A surface that mixes acidic and basic side chains poses a chemical problem: a binder must replace the water around those charges with suitable partners while covering the nonpolar patches between them. Here that surface is formed by helices and loops of a putative transcriptional regulator from Paenibacillus, and the binder is an antibody Fv.

Target sequence: MIKIKIAEMLGKHKMSRKDLAEATGIRQATVGLLYNEEIKRIEVEWLDKICKVFNCSLTDIIDYYPDDMITEESSYVLQNNKLEEQPHLKRIIRTNE

Starting design: VH: QVQLVQSGAEVKKPGSSVKVSCKASGYTFTKHNINWVRQAPGQGLEYLGIILIRFGLTNYNEKFKGRVTITADKSTSTAYMELSSLRSEDTAVYYCARTDRTDDDTTTDDEVWGQGTMVTVSS VL: DVVMTQSPLSLPVTLGQPASISCRSSQSLDDGGGKSFLYWFQQRPGQSPRRLIYQASNRDSGVPDRFSGSGSGTDFTLKISRVEAEDVGVYYCMQDWQFPYTFGQGTKLEIK

A model of the two together, with the target as the first chain:
Amino acid sequence: MIKIKIAEMLGKHKMSRKDLAEATGIRQATVGLLYNEEIKRIEVEWLDKICKVFNCSLTDIIDYYPDDMITEESSYVLQNNKLEEQPHLKRIIRTNE
Amino acid sequence: QVQLVQSGAEVKKPGSSVKVSCKASGYTFTKHNINWVRQAPGQGLEYLGIILIRFGLTNYNEKFKGRVTITADKSTSTAYMELSSLRSEDTAVYYCARTDRTDDDTTTDDEVWGQGTMVTVSS
Amino acid sequence: DVVMTQSPLSLPVTLGQPASISCRSSQSLDDGGGKSFLYWFQQRPGQSPRRLIYQASNRDSGVPDRFSGSGSGTDFTLKISRVEAEDVGVYYCMQDWQFPYTFGQGTKLEIK
């Protein structure tokens, strides 16, 4: 799955959605969709601006987790270049890996 | 009482620069953003840009890109706006304003404007 | 940039009568969640601007209840139910939907 990590990056930097919109020039509504992980299409320009504001790499704001890393009991998010398990994270057992 | 107090009126020649100060008091300076807006005589309001003081980030209206610089000094609780390569069209009252809010919250504090700084550019 | 268009630009009003100011944006200011990124400001003669209305319809602290905002999408209205002498000034709509923020041209309210 694709994981959009804007909400956690905002939390890490103690930055509001409006702060991000103002710093990047991205519309507040678009930042809201990114925050809620409801966005369906992303412009490459947004990724560039957001990475510059956070002074981070692309995988800090959007990343791919292969389906074999997700179970009904757990999901992983990348934080500080490390995978961290989310609480109450039971998902479908994909394979007997 | 939250206040923004701006520096005094200035008269400038074309091609020079002006730096307007905006001193904040009555609140935690780094907790809020500062916007800059101008108003030419008898005209409407025009947005210049913003500083996100806590993060040291700025954004500018493209119309003024390359000529406007917004800074802040946390130790004196003072924001600055510098406009370079002045033209007669830059004659205006310049305002600083505290206007930021959170996404799901009304402002925790009222919006506050400085008293304005008249900048006159004449040959 | 989002273009904000006000009408009328000049509004002479009799004391005690209602006043209505229209603001139209070049694109929708709605976020799909019921919020409109539209604001109304008052500028009295010789003073700094003052926010009256935020998010189209919410009065700011200390704003008299004779001021009300309405509208959505691209069409917004500021109403004053009974104009008082202290209401003289210029009224601006503003959007914070998209940077840079932009203002309408202003509506000068005067007492007849």
């Amino acid at each position: 799955m694709i994981k959009i990590k804007i909400a956690e990056m905002l939390g890490k930097h103690k930055m509001s959605r409006k702060d991000l919109a103002e710093a990047t020039g991205i519309r507040q509504a678009t930042v809201g969709l990114l925050y809620n992980e409801e966005i369906k299409r992303i412009e490459v320009e947004w990724l560039d601006k957001i990475c510059k504001v956070f002074n981070c790499s692309l995988t800090d704001i959007i990343d791919y987790y292969p389906d074999d890393m997700i179970t009904e009991e757990s999901s992983y998010v990348l934080q500080n270049n490390k995978l961290e398990e989310q609480p109450h994270l039971k998902r479908i057992i994909r394979t007997n890996e | 009482q939250v206040q923004l107090v701006q520096s005094g009126a200035e008269v400038k020649k074309p091609g020079s620069s002006v730096k307007v100060s905006c001193k904040a008091s009555g609140y935690t300076f780094t907790k809020h953003n500062i916007n800059w807006v101008r108003q030419a005589p008898g005209q409407g309001l025009e947005y210049l840009g913003i500083i996100l003081i806590r993060f040291g980030l700025t954004n500018y209206n493209e119309k003024f890109k390359g000529r406007v610089t917004i800074t802040a000094d946390k130790s004196t609780s003072t924001a600055y706006m510098e406009l370079s390569s002045l033209r007669s069209e830059d004659t205006a009252v310049y305002y600083c304003a505290r206007t930021d809010r959170t996404d799901d919250d009304t402002t925790t504090d009222d919006e506050v404007w400085g008293q304005g700084t008249m900048v006159t550019v004449s040959s | 940039d989002v273009v904000m268009t006000q009408s009328p630009l000049s509004l002479p009003v009799t004391l005690g009568q209602p006043a209505s100011i229209s603001c139209r944006s070049s694109q929708s200011l709605d976020d799909g969640g019921g919020k409109s990124f539209l604001y109304w400001f008052q500028q009295r003669p010789g003073q700094s601007p003052r926010r009256l209305i935020y998010q189209a319809s919410n009065r700011d602290s200390g704003v008299p209840d004779r001021f009300s905002g309405s509208g959505s999408g691209t069409d917004f209205t500021l109403k004053i139910s009974r104009v008082e002498a202290e209401d003289v000034g210029v009224y601006y709509c503003m959007q914070d939907w998209q940077f840079p923020y932009t203002f309408g041209q202003g509506t000068k309210l005067e007492i007849k």

Structures and outcomes alike are computed, so read every effect on binding as a prediction. Binder residues carry HC (heavy chain) or LC (light chain), and unlabelled residues belong to the target. Numbering is sequential along each chain. The baseline is the best design so far.

Trial 1 makes HC Ile53Pro, HC Thr108His, LC Gly32Asp and LC Gly33Lys, all at positions without a lasting target contact. The design ranks better, and all four replacements enter the baseline. LC Asp32 now lies near the similarly charged Glu38, and HC Asp103 loses its salt bridge to Arg17, so the contacts do not explain the gain.

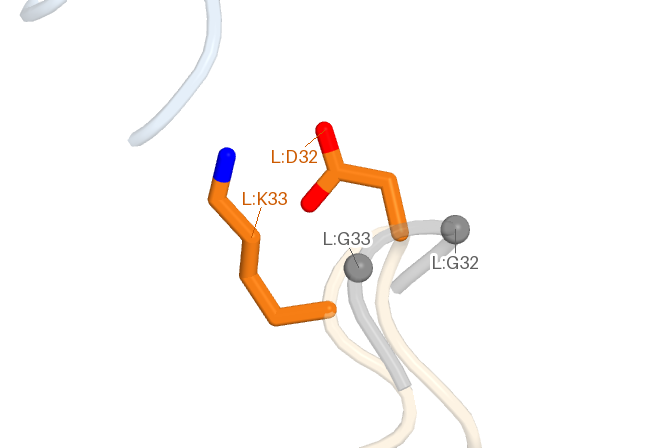
LC Gly32Asp and LC Gly33Lys, with old side chains gray and new ones orange; target residues, blue in other close-ups, are too distant to draw. Throughout, dashed lines are the polar contacts of just the one model drawn; the discussion ignores those that don't recur across predictions.

Trial 2 combines HC Phe55Gly, LC Asp31Leu, LC Phe37Lys and LC Phe99Met. HC Phe55 covers Met15 and Asp19, LC Asp31 grazes Ala29, LC Phe37 rests against Gln28, and LC Phe99 against Gly25. The combination ranks worse. HC Gly55 loses the packing, and LC Lys37 hydrogen-bonds to Gln28 but approaches the positive Lys18. These costs may outweigh the new packing of LC Leu31 against Gln28 and Ala29.

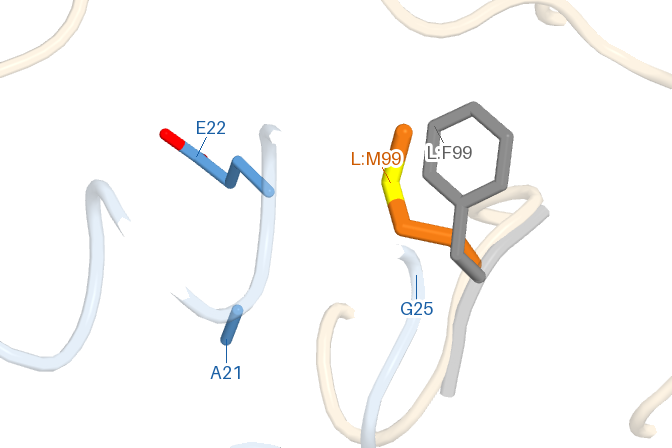
LC Phe99Met beside target Ala21, Glu22 and Gly25.

In trial 3, HC Asn59Thr changes a hydrogen-bond partner of the Glu22 backbone, and HC Thr102Val a residue lying against Asp19. The pair is expected to hurt. HC Thr59 bonds to the backbones of both Glu22 and Ala23, while HC Val102 lies against Lys18 instead. Losing a hydroxyl among these charges may be costly, though the contacts give no clear cause.

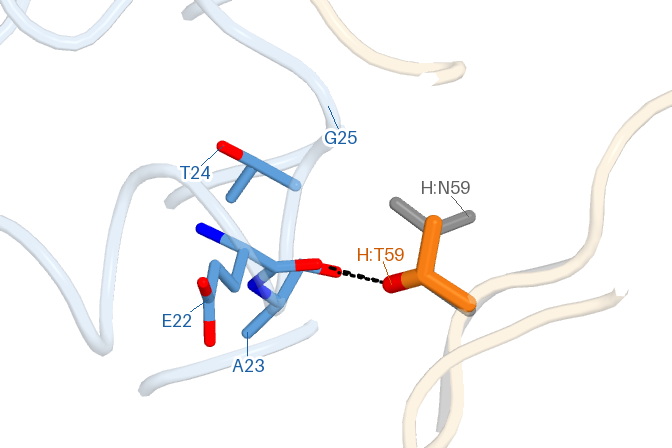
HC Asn59Thr with target Glu22, Ala23, Thr24 and Gly25.

Trial 4 pairs HC Thr58Phe, at the edge of Ala23, with LC Gln98Tyr, where the glutamine lies along Arg27 and hydrogen-bonds to it. This design ranks far worse. LC Tyr98 keeps the packing without the bond, and LC Gln27 also loses its bond to Arg27. Since HC Phe58 still only brushes Ala23, depriving the arginine of polar partners is a plausible cause.

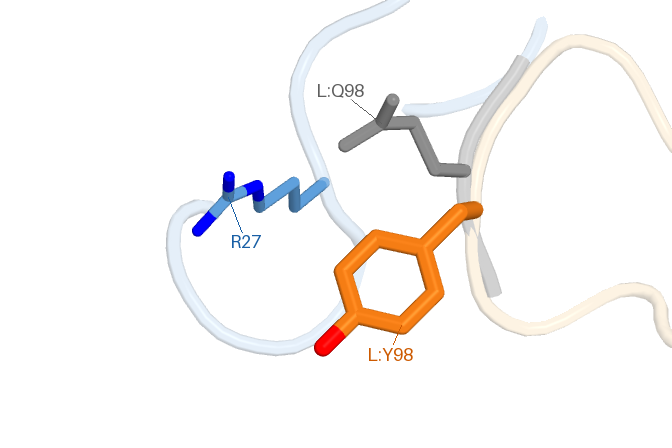
LC Gln98Tyr beside target Arg27.

Trial 5 makes HC Phe55Asn, at the ring over Met15 and Asp19, and LC Asp31Met, in faint contact with Ala29. The variant is predicted to bind far more weakly. HC Asn55 hardly reaches Met15, and LC Met31 finds no partner. As in trial 2, HC Arg101 gains a salt bridge to Asp19, which apparently cannot make up for the lost nonpolar cover.

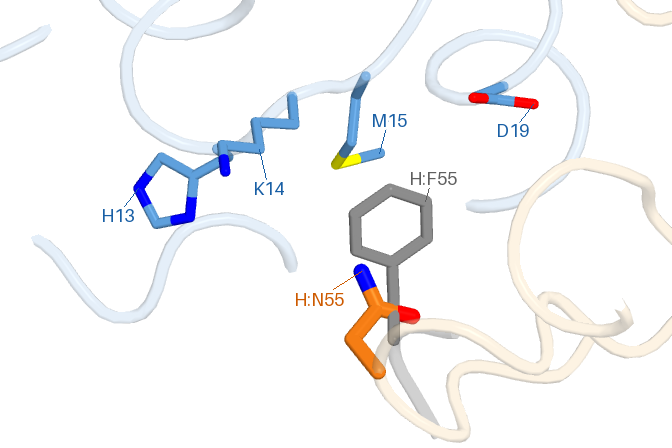
HC Phe55Asn with target His13, Lys14, Met15 and Asp19.

Trial 6 brings together HC Arg101Asn, where the baseline arginine has no stable contact, and LC Phe99Met, over Gly25. It ranks better, and both replacements are carried forward. HC Asn101 bonds to Ser16 through its backbone and nestles against Asp19 with another hydrogen bond. HC Asp103 regains its salt bridge to Arg17, and LC Met99 still covers Gly25. The short amide probably seats the third HC loop better, although neither replacement is tested alone.

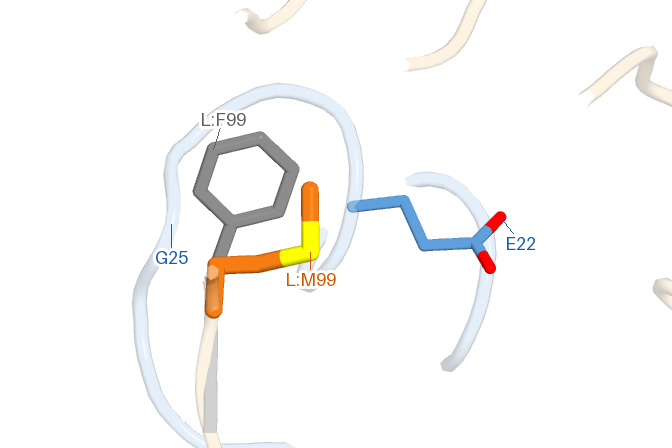
LC Phe99Met beside target Glu22 and Gly25.

Trial 7 tests HC Asn33His, where the asparagine hydrogen-bonds to Asp19 and Glu22, with LC Phe37Tyr, against Gln28. The ranking is about the same, so the baseline stands. The histidine keeps both bonds and the tyrosine keeps the packing, suggesting that each can fill the old role. Extra packing around Glu22 may offset losses such as the salt bridge from LC Asp96 to Lys18.

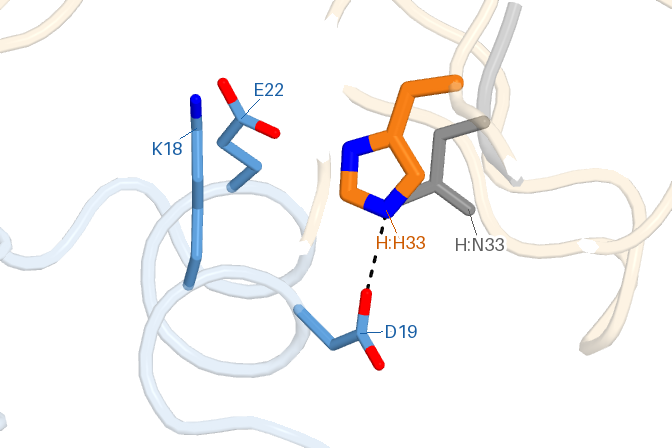
HC Asn33His with target Lys18, Asp19 and Glu22.

In trial 8, HC Leu52Phe enlarges a side chain resting on Asp19 and Ala23, and LC Gln98Arg changes a hydrogen-bond partner of Arg27. Together they are expected to hurt greatly. LC Arg98 sets a positive charge beside Arg27, which again loses both glutamine bonds. HC Phe52 adds contact with Glu22, but HC Leu57 comes off Ala23. Repulsion and crowding could both contribute.

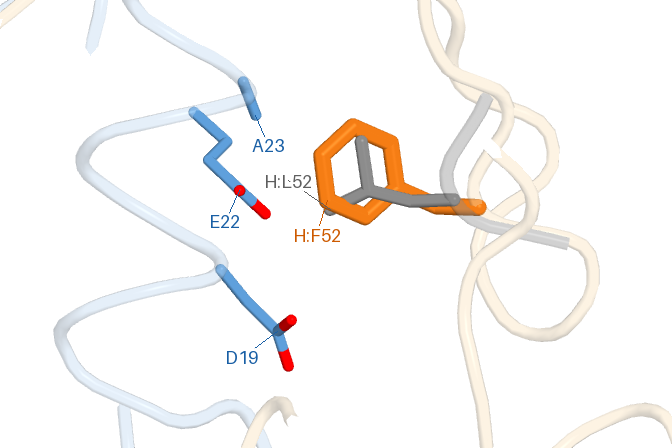
HC Leu52Phe with target Asp19, Glu22 and Ala23.

Trial 9 makes HC Arg54Lys, LC Asp32Asn, LC Phe37Leu and LC Tyr101Gln. In that order, the old residues lie along Lys14 and bond to its backbone, sit near Glu38, cover Gln28, and hydrogen-bond to Glu22. The set ranks worse. HC Lys54 keeps the backbone bond without the packing, LC Leu37 only skims Gln28, and LC Gln101 lets go of Glu22. Removing the like charge near Glu38 seems insufficient to repay these losses.

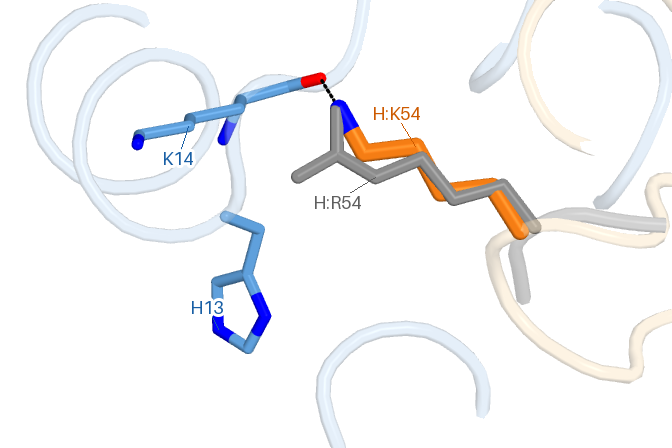
HC Arg54Lys beside target His13 and Lys14.

Trial 10 reverses two earlier replacements with HC Asn101Arg and LC Lys33Gly, and adds HC Thr99Ser and HC Asp110Ile. HC Asn101 holds Ser16 and Asp19, and LC Lys33 now has a salt bridge to Glu38. HC Thr99 grazes Glu22, and HC Asp110 has no steady partner. The design is predicted to bind more weakly. HC Arg101 pairs with Asp19, but the Glu38 bridge disappears and HC Asp103 loses its bridge to Arg17. This fits the idea that asparagine positions the loop better than arginine.

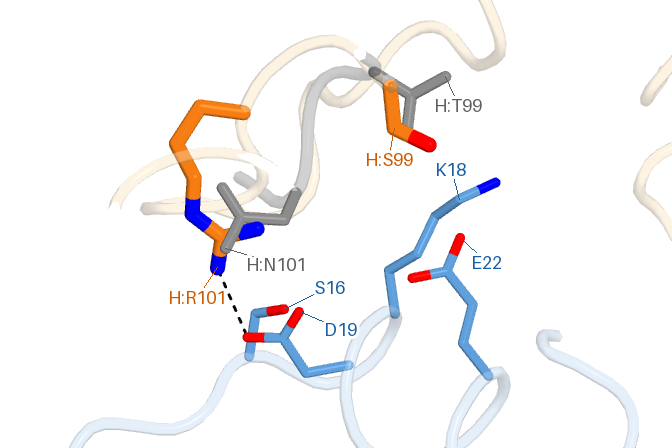
HC Asn101Arg and HC Thr99Ser with target Ser16, Lys18, Asp19 and Glu22.

In trial 11, LC Phe37Tyr adds a hydroxyl to the ring on Gln28, and LC Tyr101Phe removes one from the residue bonded to Glu22. The ranking is essentially unchanged, and neither is kept. LC Tyr37 still covers Gln28, while LC Phe101 loses the bond and LC Met99 gains contact with Glu22. That bond may be worth little, as often happens when water can take its place.

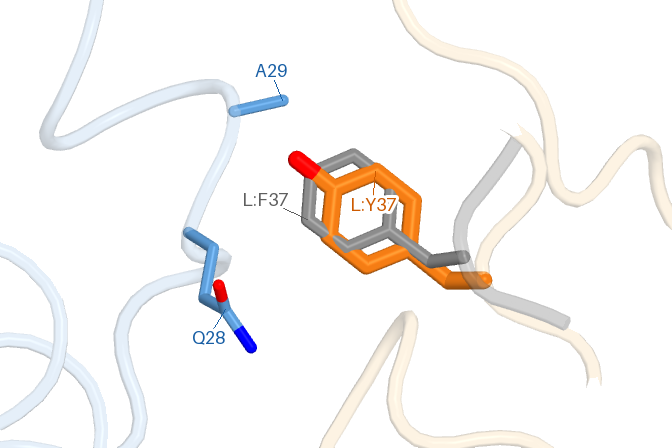
LC Phe37Tyr beside target Gln28 and Ala29.

Trial 12 makes HC Asn33Leu, at the amide bonded to Asp19 and Glu22, and LC Asp32Glu, near Glu38. It ranks far worse. No reliable bound arrangement emerges, so new contacts cannot be read. Unlike asparagine and histidine, leucine has no side-chain donor for the two carboxylates, which may explain the loss, though the longer LC acid could contribute.

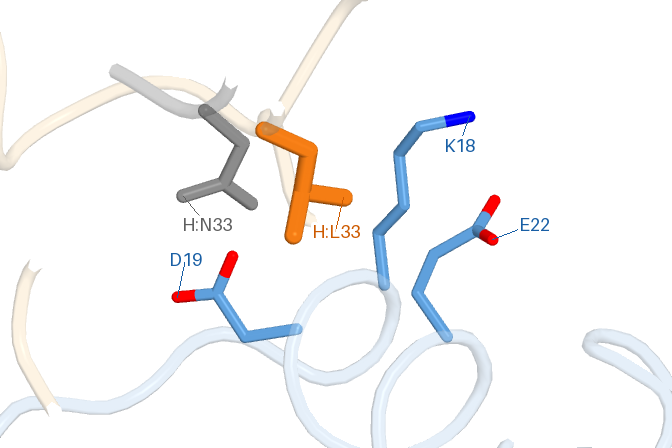
HC Asn33Leu with target Lys18, Asp19 and Glu22.

Trial 13 combines HC Leu52Gln, HC Asp103Asn, LC Asp31Phe and LC Asp32Asn. HC Leu52 covers Asp19 and Ala23, while HC Asp103 touches Ser16, pairs with Arg17 and bonds to the backbones of Arg17 and Lys18. The LC aspartates lie near Ala29 and Glu38, respectively. Predicted binding is far weaker, and the complex is too uncertain to interpret. Losing the leucine's packing and the charge facing Arg17 are plausible causes.

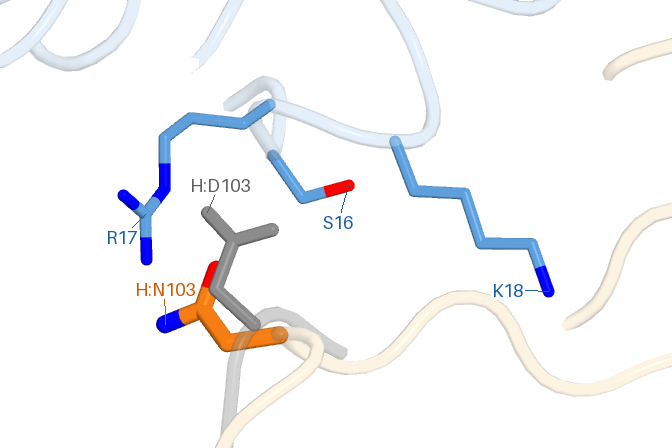
HC Asp103Asn with target Ser16, Arg17 and Lys18.

Trial 14 swaps two nonpolar residues through HC Leu52Phe, on Asp19 and Ala23, and HC Phe55Leu, on Met15 and Asp19. The swap ranks far worse. HC Leu55 retains only Met15, and HC Phe52 spreads onto Glu22. Meanwhile HC Asn33 loses its bond to Glu22, and HC Leu57 leaves Ala23 and Val53. This patch appears to depend on shape as well as hydrophobicity.

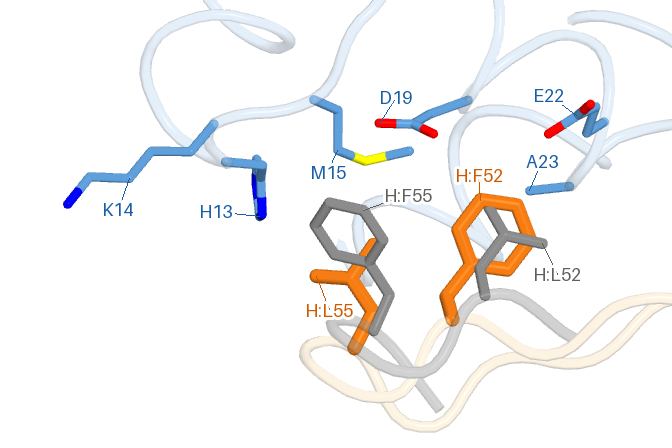
HC Leu52Phe and HC Phe55Leu with target Met15, Asp19, Glu22 and Ala23.

Trial 15 makes HC Arg54Asn, HC Asn101Asp, HC Thr107Asn and LC Phe37His. The arginine contacts Lys14, the asparagine Ser16 and Asp19, and the phenylalanine Gln28, while the threonine has no lasting contact. These replacements are expected to hurt. HC Asp101 faces Asp19 with a like charge, HC Asn54 loses Lys14, and LC His37 scarcely meets Gln28. A new salt bridge from LC Asp32 to Arg17 apparently does not compensate.

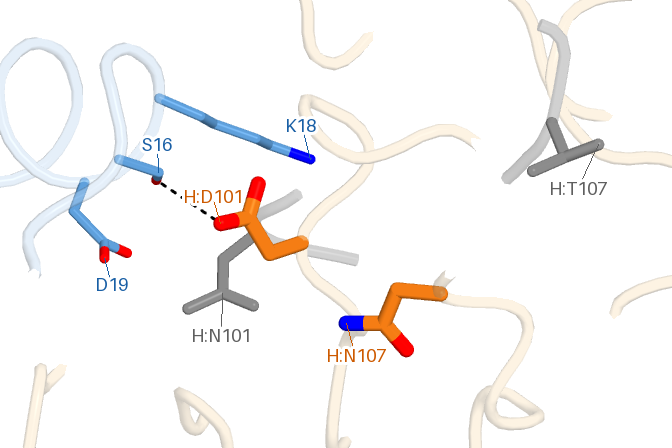
HC Asn101Asp and HC Thr107Asn with target Ser16, Lys18 and Asp19.

In trial 16, HC Asn33Arg changes the hydrogen-bond partner of Asp19 and Glu22, and LC Tyr101His another partner of Glu22. The design is predicted to bind far more weakly. HC Arg33 forms salt bridges with both acids, and LC His101 keeps its bond. However, the arginine also approaches Lys18, and HC Leu52 and HC Asp103 lose contacts. Its bulk and charge may disturb more than the bridges repay.

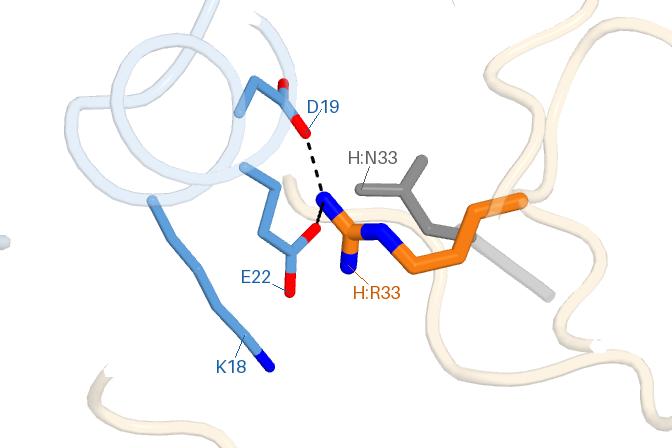
HC Asn33Arg with target Lys18, Asp19 and Glu22.

Trial 17 makes HC Ile34Leu, at a position without steady contact, along with HC Arg54Asn at Lys14, HC Asn101Pro at Ser16 and Asp19, and LC Phe37His at Gln28. The result ranks worse. HC Asn54 and HC Pro101 lose those partners, LC His37 only brushes Gln28, and the salt bridge from HC Asp103 to Arg17 breaks. Proline cannot donate a hydrogen bond, which probably accounts for part of the loss.

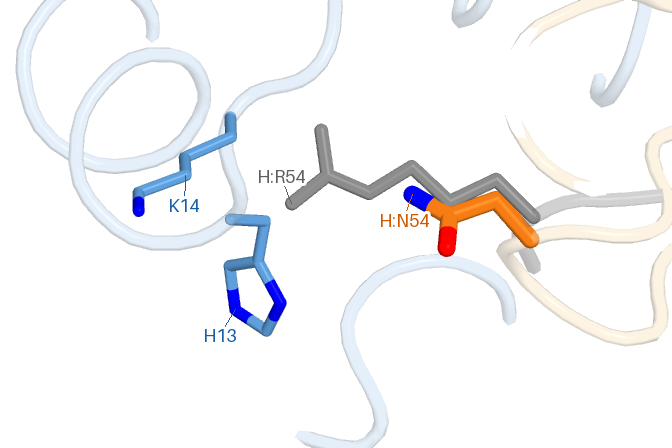
HC Arg54Asn beside target His13 and Lys14.

The best design overall comes from trial 6 and carries HC Ile53Pro, HC Arg101Asn, HC Thr108His, LC Gly32Asp, LC Gly33Lys and LC Phe99Met. It ranks better than the start, and its interface is predicted with moderate confidence.

Final design: VH: QVQLVQSGAEVKKPGSSVKVSCKASGYTFTKHNINWVRQAPGQGLEYLGIILPRFGLTNYNEKFKGRVTITADKSTSTAYMELSSLRSEDTAVYYCARTDNTDDDTTHDDEVWGQGTMVTVSS VL: DVVMTQSPLSLPVTLGQPASISCRSSQSLDDDKGKSFLYWFQQRPGQSPRRLIYQASNRDSGVPDRFSGSGSGTDFTLKISRVEAEDVGVYYCMQDWQMPYTFGQGTKLEIK

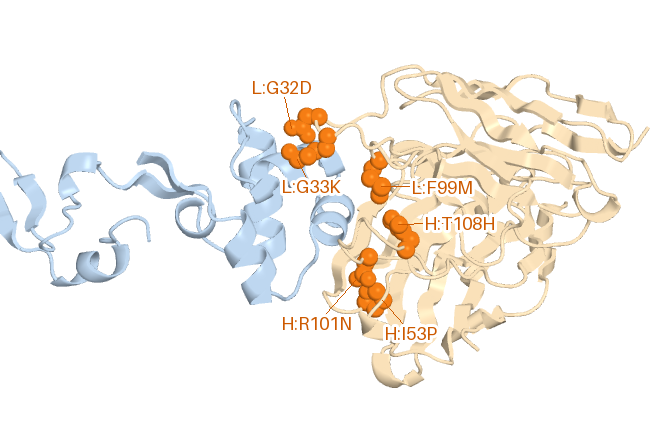
The whole final complex, with the target pale blue, the binder pale orange and side chains that differ from the start as orange spheres.

For this target, the predictions favor compact, neutral hydrogen-bond donors at the acidic patch: asparagine or histidine at HC 33 for Asp19 and Glu22, and asparagine at HC 101 for Asp19. They favor HC Asp103 opposite Arg17, LC Gln98 opposite Arg27, and HC Arg54 along Lys14. The preferred packing comes from HC Leu52 on Asp19 and Ala23, HC Phe55 on Met15 and Asp19, and phenylalanine or tyrosine at LC 37 on Gln28. The hydroxyl of LC Tyr101 appears dispensable.

Because the replacements come in groups, each preference is an inference. With that caution, the predictions argue against shrinking HC 55, enlarging HC 52, putting leucine or arginine at HC 33, removing the amide at LC 98, or placing like charges against Asp19 and Arg27. They favor a side chain that fits its neighbors over one that adds a salt bridge at their expense.